The surface covered by this antibody Fv spans helices and neighboring loops of a redoxin domain-containing protein from Paenibacillus, and it mixes hydrophobic side chains with charged ones. All structures here are computed, and each change in binding reflects how a structure prediction rates the variant's interface, not a measurement.

Target sequence: MKNVENGQKIGELIPDKSYITQHNTTLNLRAIRKRKVLFFISLHCVRCIDLLPEIKKVREPNTEILLFSSADQEDLQELDHFFQQKISIVSLSREQAKLDFQVYDYPFCVVADTSHCIYSKGAAYNAVDVMELIHHRGGSKFLKMFGKRI

Starting Fv: VH: QVQLQQSGPGLVKPSQTLSLTCGISGDSIPDTIYLDNWLRQSPSRGLEWLGRTIYIEVLFNDYAVSMKSRITINPDTSRNQFSLQLNSVTPEDTAVYYCARLESRGTPTGGSKSQVWGRGTLVTVSS VL: QSVLTQPPSASGTPGQRVTISCSGSSSNIGSFDVNWYQQVPGKPPKLLIYYDDSRPSGVSDRFSGSKSGTSASLAISGLQSEDEADYYCEAPDSDDLSTVFGGGTKLTVL

Structure prediction before any mutation:
Amino acid sequence: MKNVENGQKIGELIPDKSYITQHNTTLNLRAIRKRKVLFFISLHCVRCIDLLPEIKKVREPNTEILLFSSADQEDLQELDHFFQQKISIVSLSREQAKLDFQVYDYPFCVVADTSHCIYSKGAAYNAVDVMELIHHRGGSKFLKMFGKRI
Amino acid sequence: QVQLQQSGPGLVKPSQTLSLTCGISGDSIPDTIYLDNWLRQSPSRGLEWLGRTIYIEVLFNDYAVSMKSRITINPDTSRNQFSLQLNSVTPEDTAVYYCARLESRGTPTGGSKSQVWGRGTLVTVSS
Amino acid sequence: QSVLTQPPSASGTPGQRVTISCSGSSSNIGSFDVNWYQQVPGKPPKLLIYYDDSRPSGVSDRFSGSKSGTSASLAISGLQSEDEADYYCEAPDSDDLSTVFGGGTKLTVL
């Protein structure tokens, strides 16, 4: 069975697409003039739940954090409360995550620059992993894509 | 060292509400994520997850979508317990009901996980 | 009619290695971590493996988990009589918006 690379390729642009947030507002990803850190999670996934407090610890200037979850609107309200309304949260089905971002495995993190170009991506399980992804330039996590599943 | 004590009636009439309580004994550990689950097991359906309370600084619930219209899980931290209510039961809800706590210490950076289950409560919904 | 498919039974003799398979889909095992549970008759389930291949404290290293594609496997090496139990796999499922279990495998130690 062939392994599918997780996430859009480095150098691609994030989708030119609008999403509905937990507040029923429209969010256009390409209107954000900051670095974008996109997390893909599910509340039924224990490893994803374990990541939530770690996302909350991420501090980086000129950076927008966005959370995509396959949860319904009621569950997004609980996440919004946990994050103290400080991040944008989008309900995104597994099929939409595949179509829009080519994300197949969870949890996952994608980092795009102010020009919307993806420059880093990978599985992230704690705040250290996230900071390494944010500060890693020129590709996937340090250990090369050839010997590592993402 | 955490132990779970289940209580509640073993016989419920159709259309009534099934109510169970899970008491938690043992100390809270700082920087720990708690997932407090309700599950059930029957010969016809096997193991089913019903829902959980997630404790990560605050408490919030997560239900199986199929159960959302009938289920409520009520955490009660002052009594160190959590309860299950399942409305409008039918004979298909007959099962052994379990509560279970999953702990994730030192989250998520490599602390060990541990899980403790209650002994189970057979609930019969008689027609 | 479990969402995750396991063989209903498995057997081995003491000292053998036995594997138990769990077959799912892209909406569950293909997207998320797999957990495994051991249930000794008359007792509640016990967490055996989490995050595909991690063991809780107190679980023997004779138990190992692995995953490939949409399938997972539990291996038990050095089989012992006390390993006689039912074994269940479990994974989140993004289509059912739930977590789902396999039907269980009854392991007999001959």

Residues are numbered sequentially along each chain, and antibody residues are marked VH or VL. Each variant is compared with its parent, the best design so far.

## Variant 1

For binding to the target, VH N61S/K113R with VL G30A is predicted to be harmful. VH Arg113, in CDR-H3, keeps the lysine's salt bridge to target Asp50, while the other two positions remain peripheral. Elsewhere, VH Leu35 and Trp49 lose their packing on target Ile49 and His44, but the substituted residues' own contacts do not explain the decline.

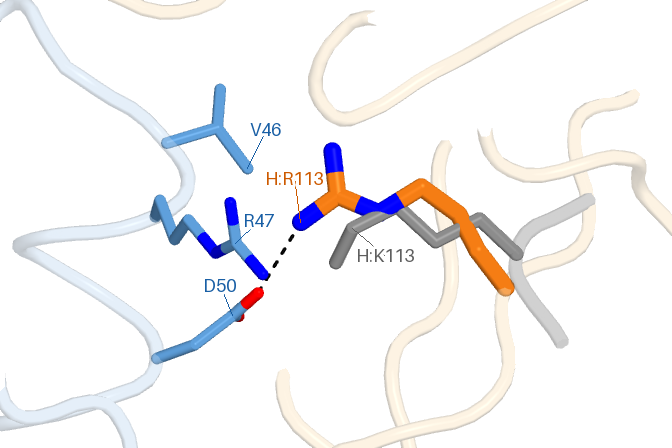
VH K113R beside target Val46, Arg47 and Asp50, with the old side chain gray, the new one orange and target residues blue. Only one of the repeated predictions is pictured each time, with dashes for its possible hydrogen bonds; the text follows the consensus of the predictions, so the two can differ.

## Variant 2

It would seem from the model that VH L35W/R52N/I56F/E57W leaves affinity much lower. No reliable complex emerges. In the parent, VH Leu35 and Ile56 cover hydrophobic target residues, VH Arg52 hydrogen-bonds to the backbone of target Leu43, and VH Glu57 pairs with target Lys56. Three new aromatic rings may crowd this surface just as two polar anchors are removed.

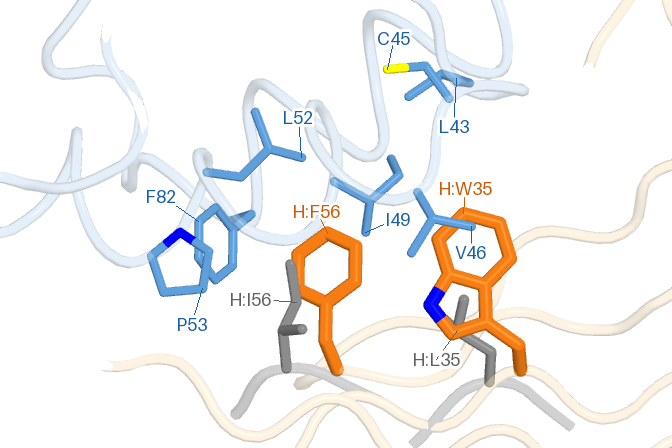
VH I56F and L35W near target Val46, Ile49, Leu52, Pro53 and Phe82.

## Variant 3

Incorporating VH L35Y/T107S/T109S and VL Y51L is expected to reduce affinity sharply. VH Tyr35, in CDR-H1, still packs on target Val46 and Ile49 and adds hydrogen bonds to Asp50 and the Val46 backbone. The two serines contribute little contact. VL Leu51 stays against target Arg47 but lacks the hydroxyl that bonded to Asp50, and VH Phe60 leaves target Leu43. New hydrogen bonds evidently do not guarantee a better interface.

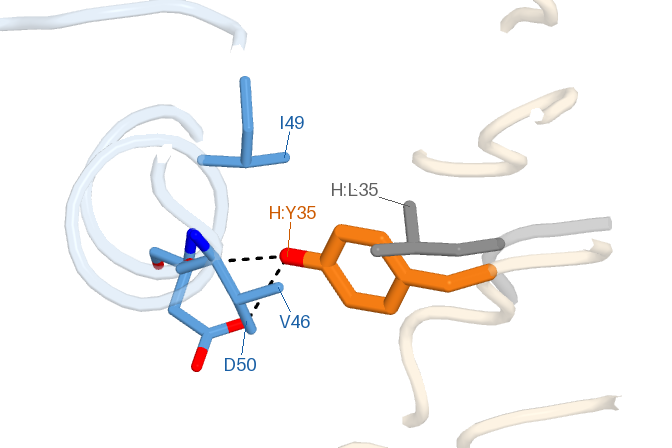
VH L35Y with target Val46, Ile49 and Asp50.

## Variant 4

For predicted binding, VH L59I/F60L with VL D33Q/D95A is inconsequential. VH Leu60, in CDR-H2, keeps the phenylalanine's contacts with target Leu43 and Glu78 and adds Asp75, while VH position 59 stays marginal. The VL substitutions remove salt bridges to target Arg47 and Arg94. Those bridges may be dispensable, or new packing elsewhere may compensate. The starting design remains the parent.

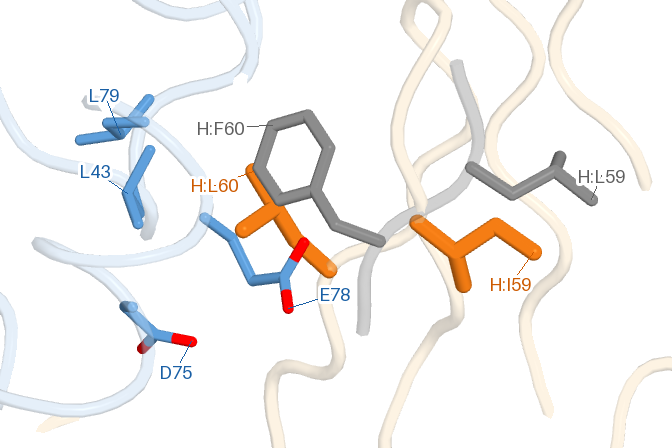
VH F60L and L59I near target Leu43, Asp75, Glu78 and Leu79.

## Variant 5

It would seem that VH I33V/L35W with VL D33R/S98W leaves predicted affinity far lower. The model cannot place the Fv with confidence. VL Arg33 puts a positive charge where aspartate paired with target Arg47, so repulsion is plausible. Tryptophan may also be too large at VH position 35, or at VL position 98 beside target His44, while valine shortens the VH side chain that rested on target Pro53.

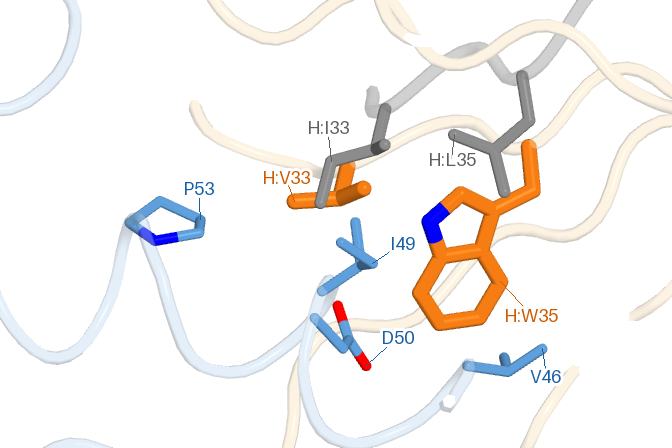
VH L35W and I33V near target Val46, Ile49, Asp50 and Pro53.

## Variant 6

Incorporating VH P108L/K113Y and VL Y51D/P92S is predicted to reduce affinity greatly. The binding mode becomes uncertain. Target Asp50 stands to lose both its salt bridge from VH Lys113 and its hydrogen bond from VL Tyr51, whose replacement brings a like charge. The two prolines, which packed on target Asn126 (VH) and on His44 and Cys45 (VL), may also have held their loops in shape.

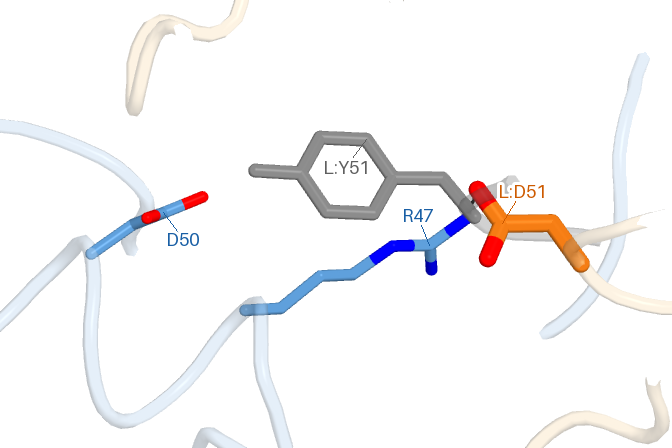
VL Y51D beside target Arg47 and Asp50.

## Variant 7

For binding to the target, VH F60L with VL S31A/D33S is predicted to be beneficial. VH Leu60 trades contact with target Leu43 for Asp75 and Leu79, retaining Glu78. In CDR-L1, VL Ala31 gives up a hydrogen bond to the backbone of target Tyr104 but keeps the backbone-to-backbone bond with Tyr106. VL Ser33 holds target Arg47 by a hydrogen bond in place of a salt bridge.

VH Asp62 also gains packing on target His44 and no longer sits close to the like-charged Asp75. Smaller side chains may let the surfaces settle together, although no single substitution can be credited. This variant becomes the parent.

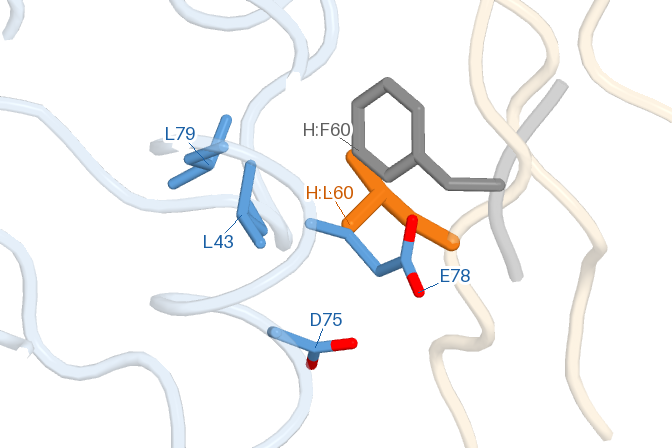
VH F60L among target Leu43, Asp75, Glu78 and Leu79.

## Variant 8

It would seem from the prediction that VH L60Y/N61K with VL A31F/S33K leaves affinity much lower. No dependable orientation is found. All four side chains grow, including VH residue 60 against target Leu79 and VL residue 31 at the Tyr106 backbone. Like the arginine of variant 5, VL Lys33 would face target Arg47 with a positive charge.

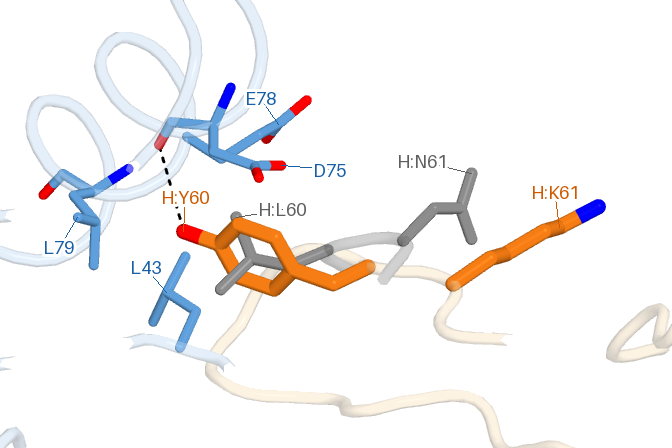
VH L60Y and N61K near target Leu43, Asp75, Glu78 and Leu79.

## Variant 9

Incorporating VH L35S/L60R and VL A31L is expected to reduce affinity severely. The complex is too uncertain to yield contacts. Serine would withdraw hydrophobic cover from target Val46. Arginine might seem suited to target Asp75 and Glu78, but it must also fit beside nonpolar Leu79, and VL Leu31 adds bulk next to a backbone hydrogen bond.

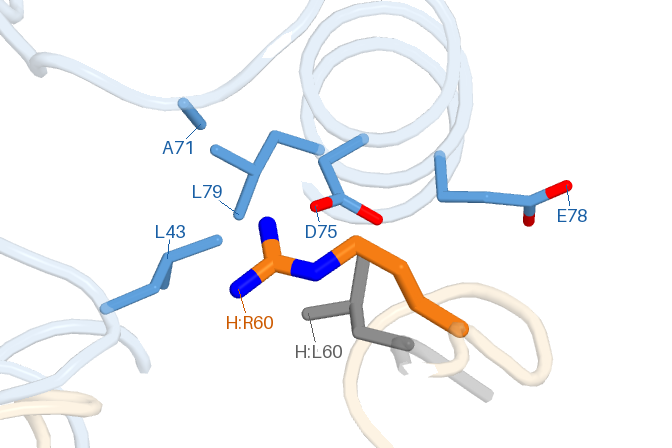
VH L60R, laid onto the parent's pose, near target Leu43, Asp75, Glu78 and Leu79.

## Variant 10

For binding to the target, VH V58L/L60F with VL S27T/F32I is predicted to be very harmful. The restored VH Phe60 touches the same residues as leucine did, and VL Thr27 loses only a glancing contact. However, VH Leu58 loses target Phe82, and VL Ile32 keeps only Cys45 of the ring's three partners, losing Ser42 and Tyr106. These packing losses are the likelier cause, and suggest that shape matters as well as hydrophobicity.

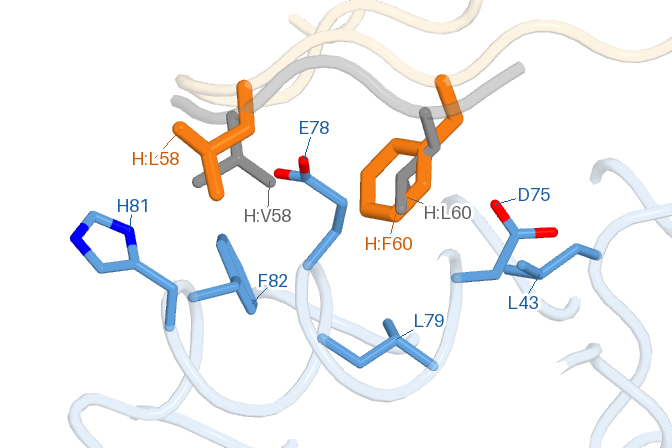
VH L60F and V58L near target Glu78, Leu79, His81 and Phe82.

## Variant 11

It would seem that VH L35S/I54W/V58N with VL F32I leaves modelled affinity far lower. The prediction settles on no clear arrangement. Polar side chains replace those covering target Val46 and Phe82, tryptophan must fit where isoleucine met target Ile49, and the VL ring against Tyr106 is again removed. Any of these could disrupt the packing.

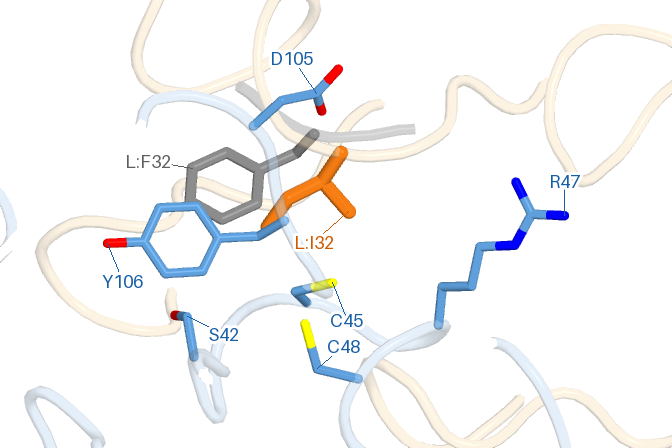
VL F32I, laid onto the parent's pose, near target Ser42, Cys45 and Tyr106.

## Variant 12

Incorporating VH I56V/V58I and VL A31E/D52Y is predicted to reduce affinity substantially. VL Glu31 gains salt bridges to target Arg94 and Lys98, while VL position 52 remains peripheral. Meanwhile, VH Val56 exchanges target Leu52 for Pro53, VH Ile58 loses His81, and VL Ser33 no longer bonds to Arg47. Exposed salt bridges, which compete with water, may be poor compensation for this altered fit.

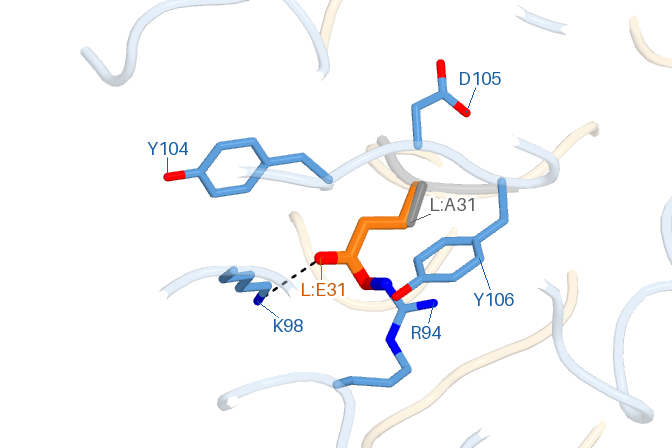
VL A31E with target Arg94, Lys98, Tyr104 and Tyr106.

## Variant 13

For predicted binding, VH G111N/K113H/S114D with VL S94G is beneficial. In CDR-H3, VH Asn111 packs on and hydrogen-bonds to target Asp50, where glycine made no lasting contact. VH His113 replaces the salt bridge to Asp50 with a hydrogen bond and packs on Val46, which VH Leu102 releases. VH Asp114 stays off the target.

VL Gly94 largely lets go of target Arg94, but VL Asp95 regains a salt bridge to it. The fuller hydrogen bonding around Asp50 plausibly explains the gain, and all four substitutions are carried forward.

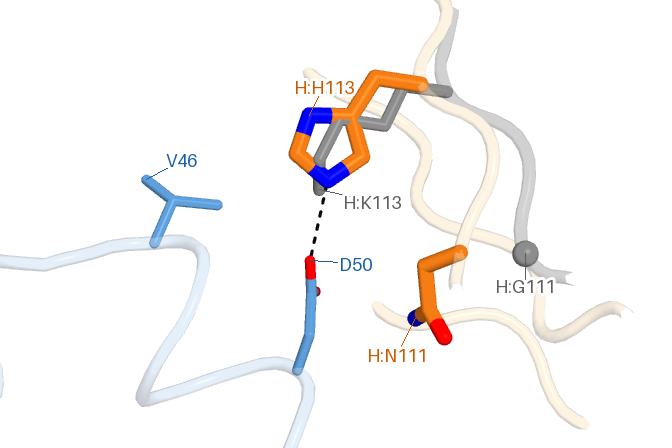
VH K113H and G111N with target Val46 and Asp50.

## Variant 14

It would seem from the model that VH I56V/S104I with VL I29D/Y51F leaves affinity lower. VH Ile104 and VL Phe51 each lack a hydroxyl that bonded to target Asp50. The Fv shifts: VL Phe51 reaches target Cys45, Pro107 and Tyr125, VL Asp29 pairs with Lys98, and VH Val56 again loses Leu52. The backbone bond to target Tyr106 and two contacts with Val46 also disappear, apparently outweighing the gains.

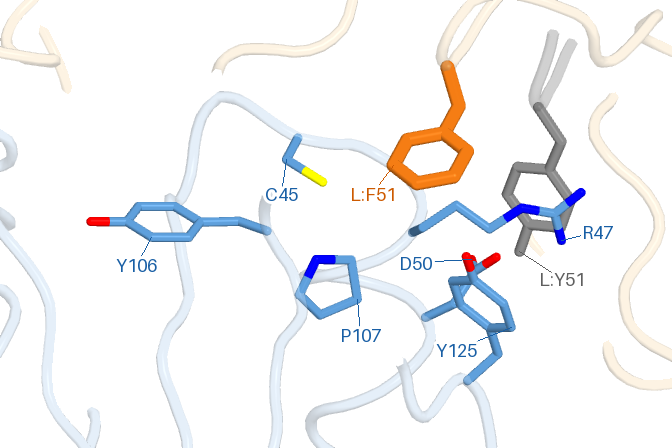
VL Y51F near target Cys45, Arg47, Asp50, Pro107 and Tyr125.

## What the target asks of a binder

The best design is variant 13, carrying VH F60L/G111N/K113H/S114D and VL S31A/D33S/S94G. Its interface is confidently modelled, and it is predicted to bind far better than the starting Fv.

Final Fv: VH: QVQLQQSGPGLVKPSQTLSLTCGISGDSIPDTIYLDNWLRQSPSRGLEWLGRTIYIEVLLNDYAVSMKSRITINPDTSRNQFSLQLNSVTPEDTAVYYCARLESRGTPTGNSHDQVWGRGTLVTVSS VL: QSVLTQPPSASGTPGQRVTISCSGSSSNIGAFSVNWYQQVPGKPPKLLIYYDDSRPSGVSDRFSGSKSGTSASLAISGLQSEDEADYYCEAPDGDDLSTVFGGGTKLTVL

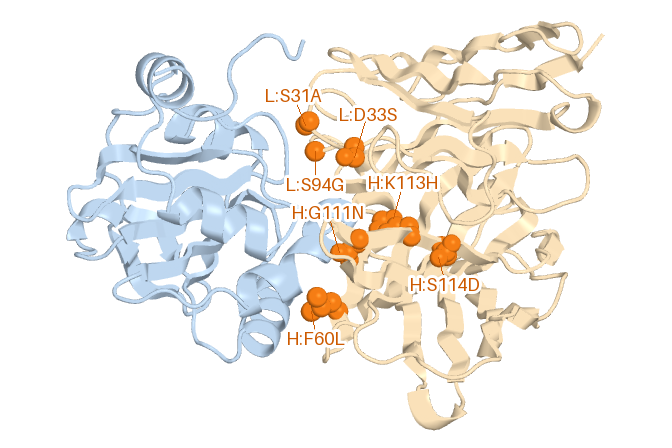
The final complex, with the target pale blue, the Fv pale orange and substituted side chains as orange spheres.

Because substitutions were always combined, preferences at single positions are inferences. The predictions favor surrounding target Asp50 with hydrogen-bond donors, here VH Ser104, Asn111 and His113 and VL Tyr51. They favor medium-sized aliphatic side chains along the helices: VH Leu35 on target Val46, Ile54 on Ile49, Ile56 and Val58 around Phe82, and Leu60 beside Glu78.

In VL, they favor an aromatic ring at position 32 against target Ser42, Cys45 and Tyr106, flanked by a small residue at 31 that preserves the backbone bond and a serine at 33 for Arg47. Target His44 is held by VH Asp62 and VL Pro92 and Leu97, while VH Glu57, VH Lys68 and VL Asp95 supply salt bridges to target Lys56, Asp72 and Arg94.

The predictions disfavor positive charge facing target Arg47, aromatic or small polar replacements for VH Leu35, removal of donors to Asp50, and extra salt bridges gained at the expense of close packing.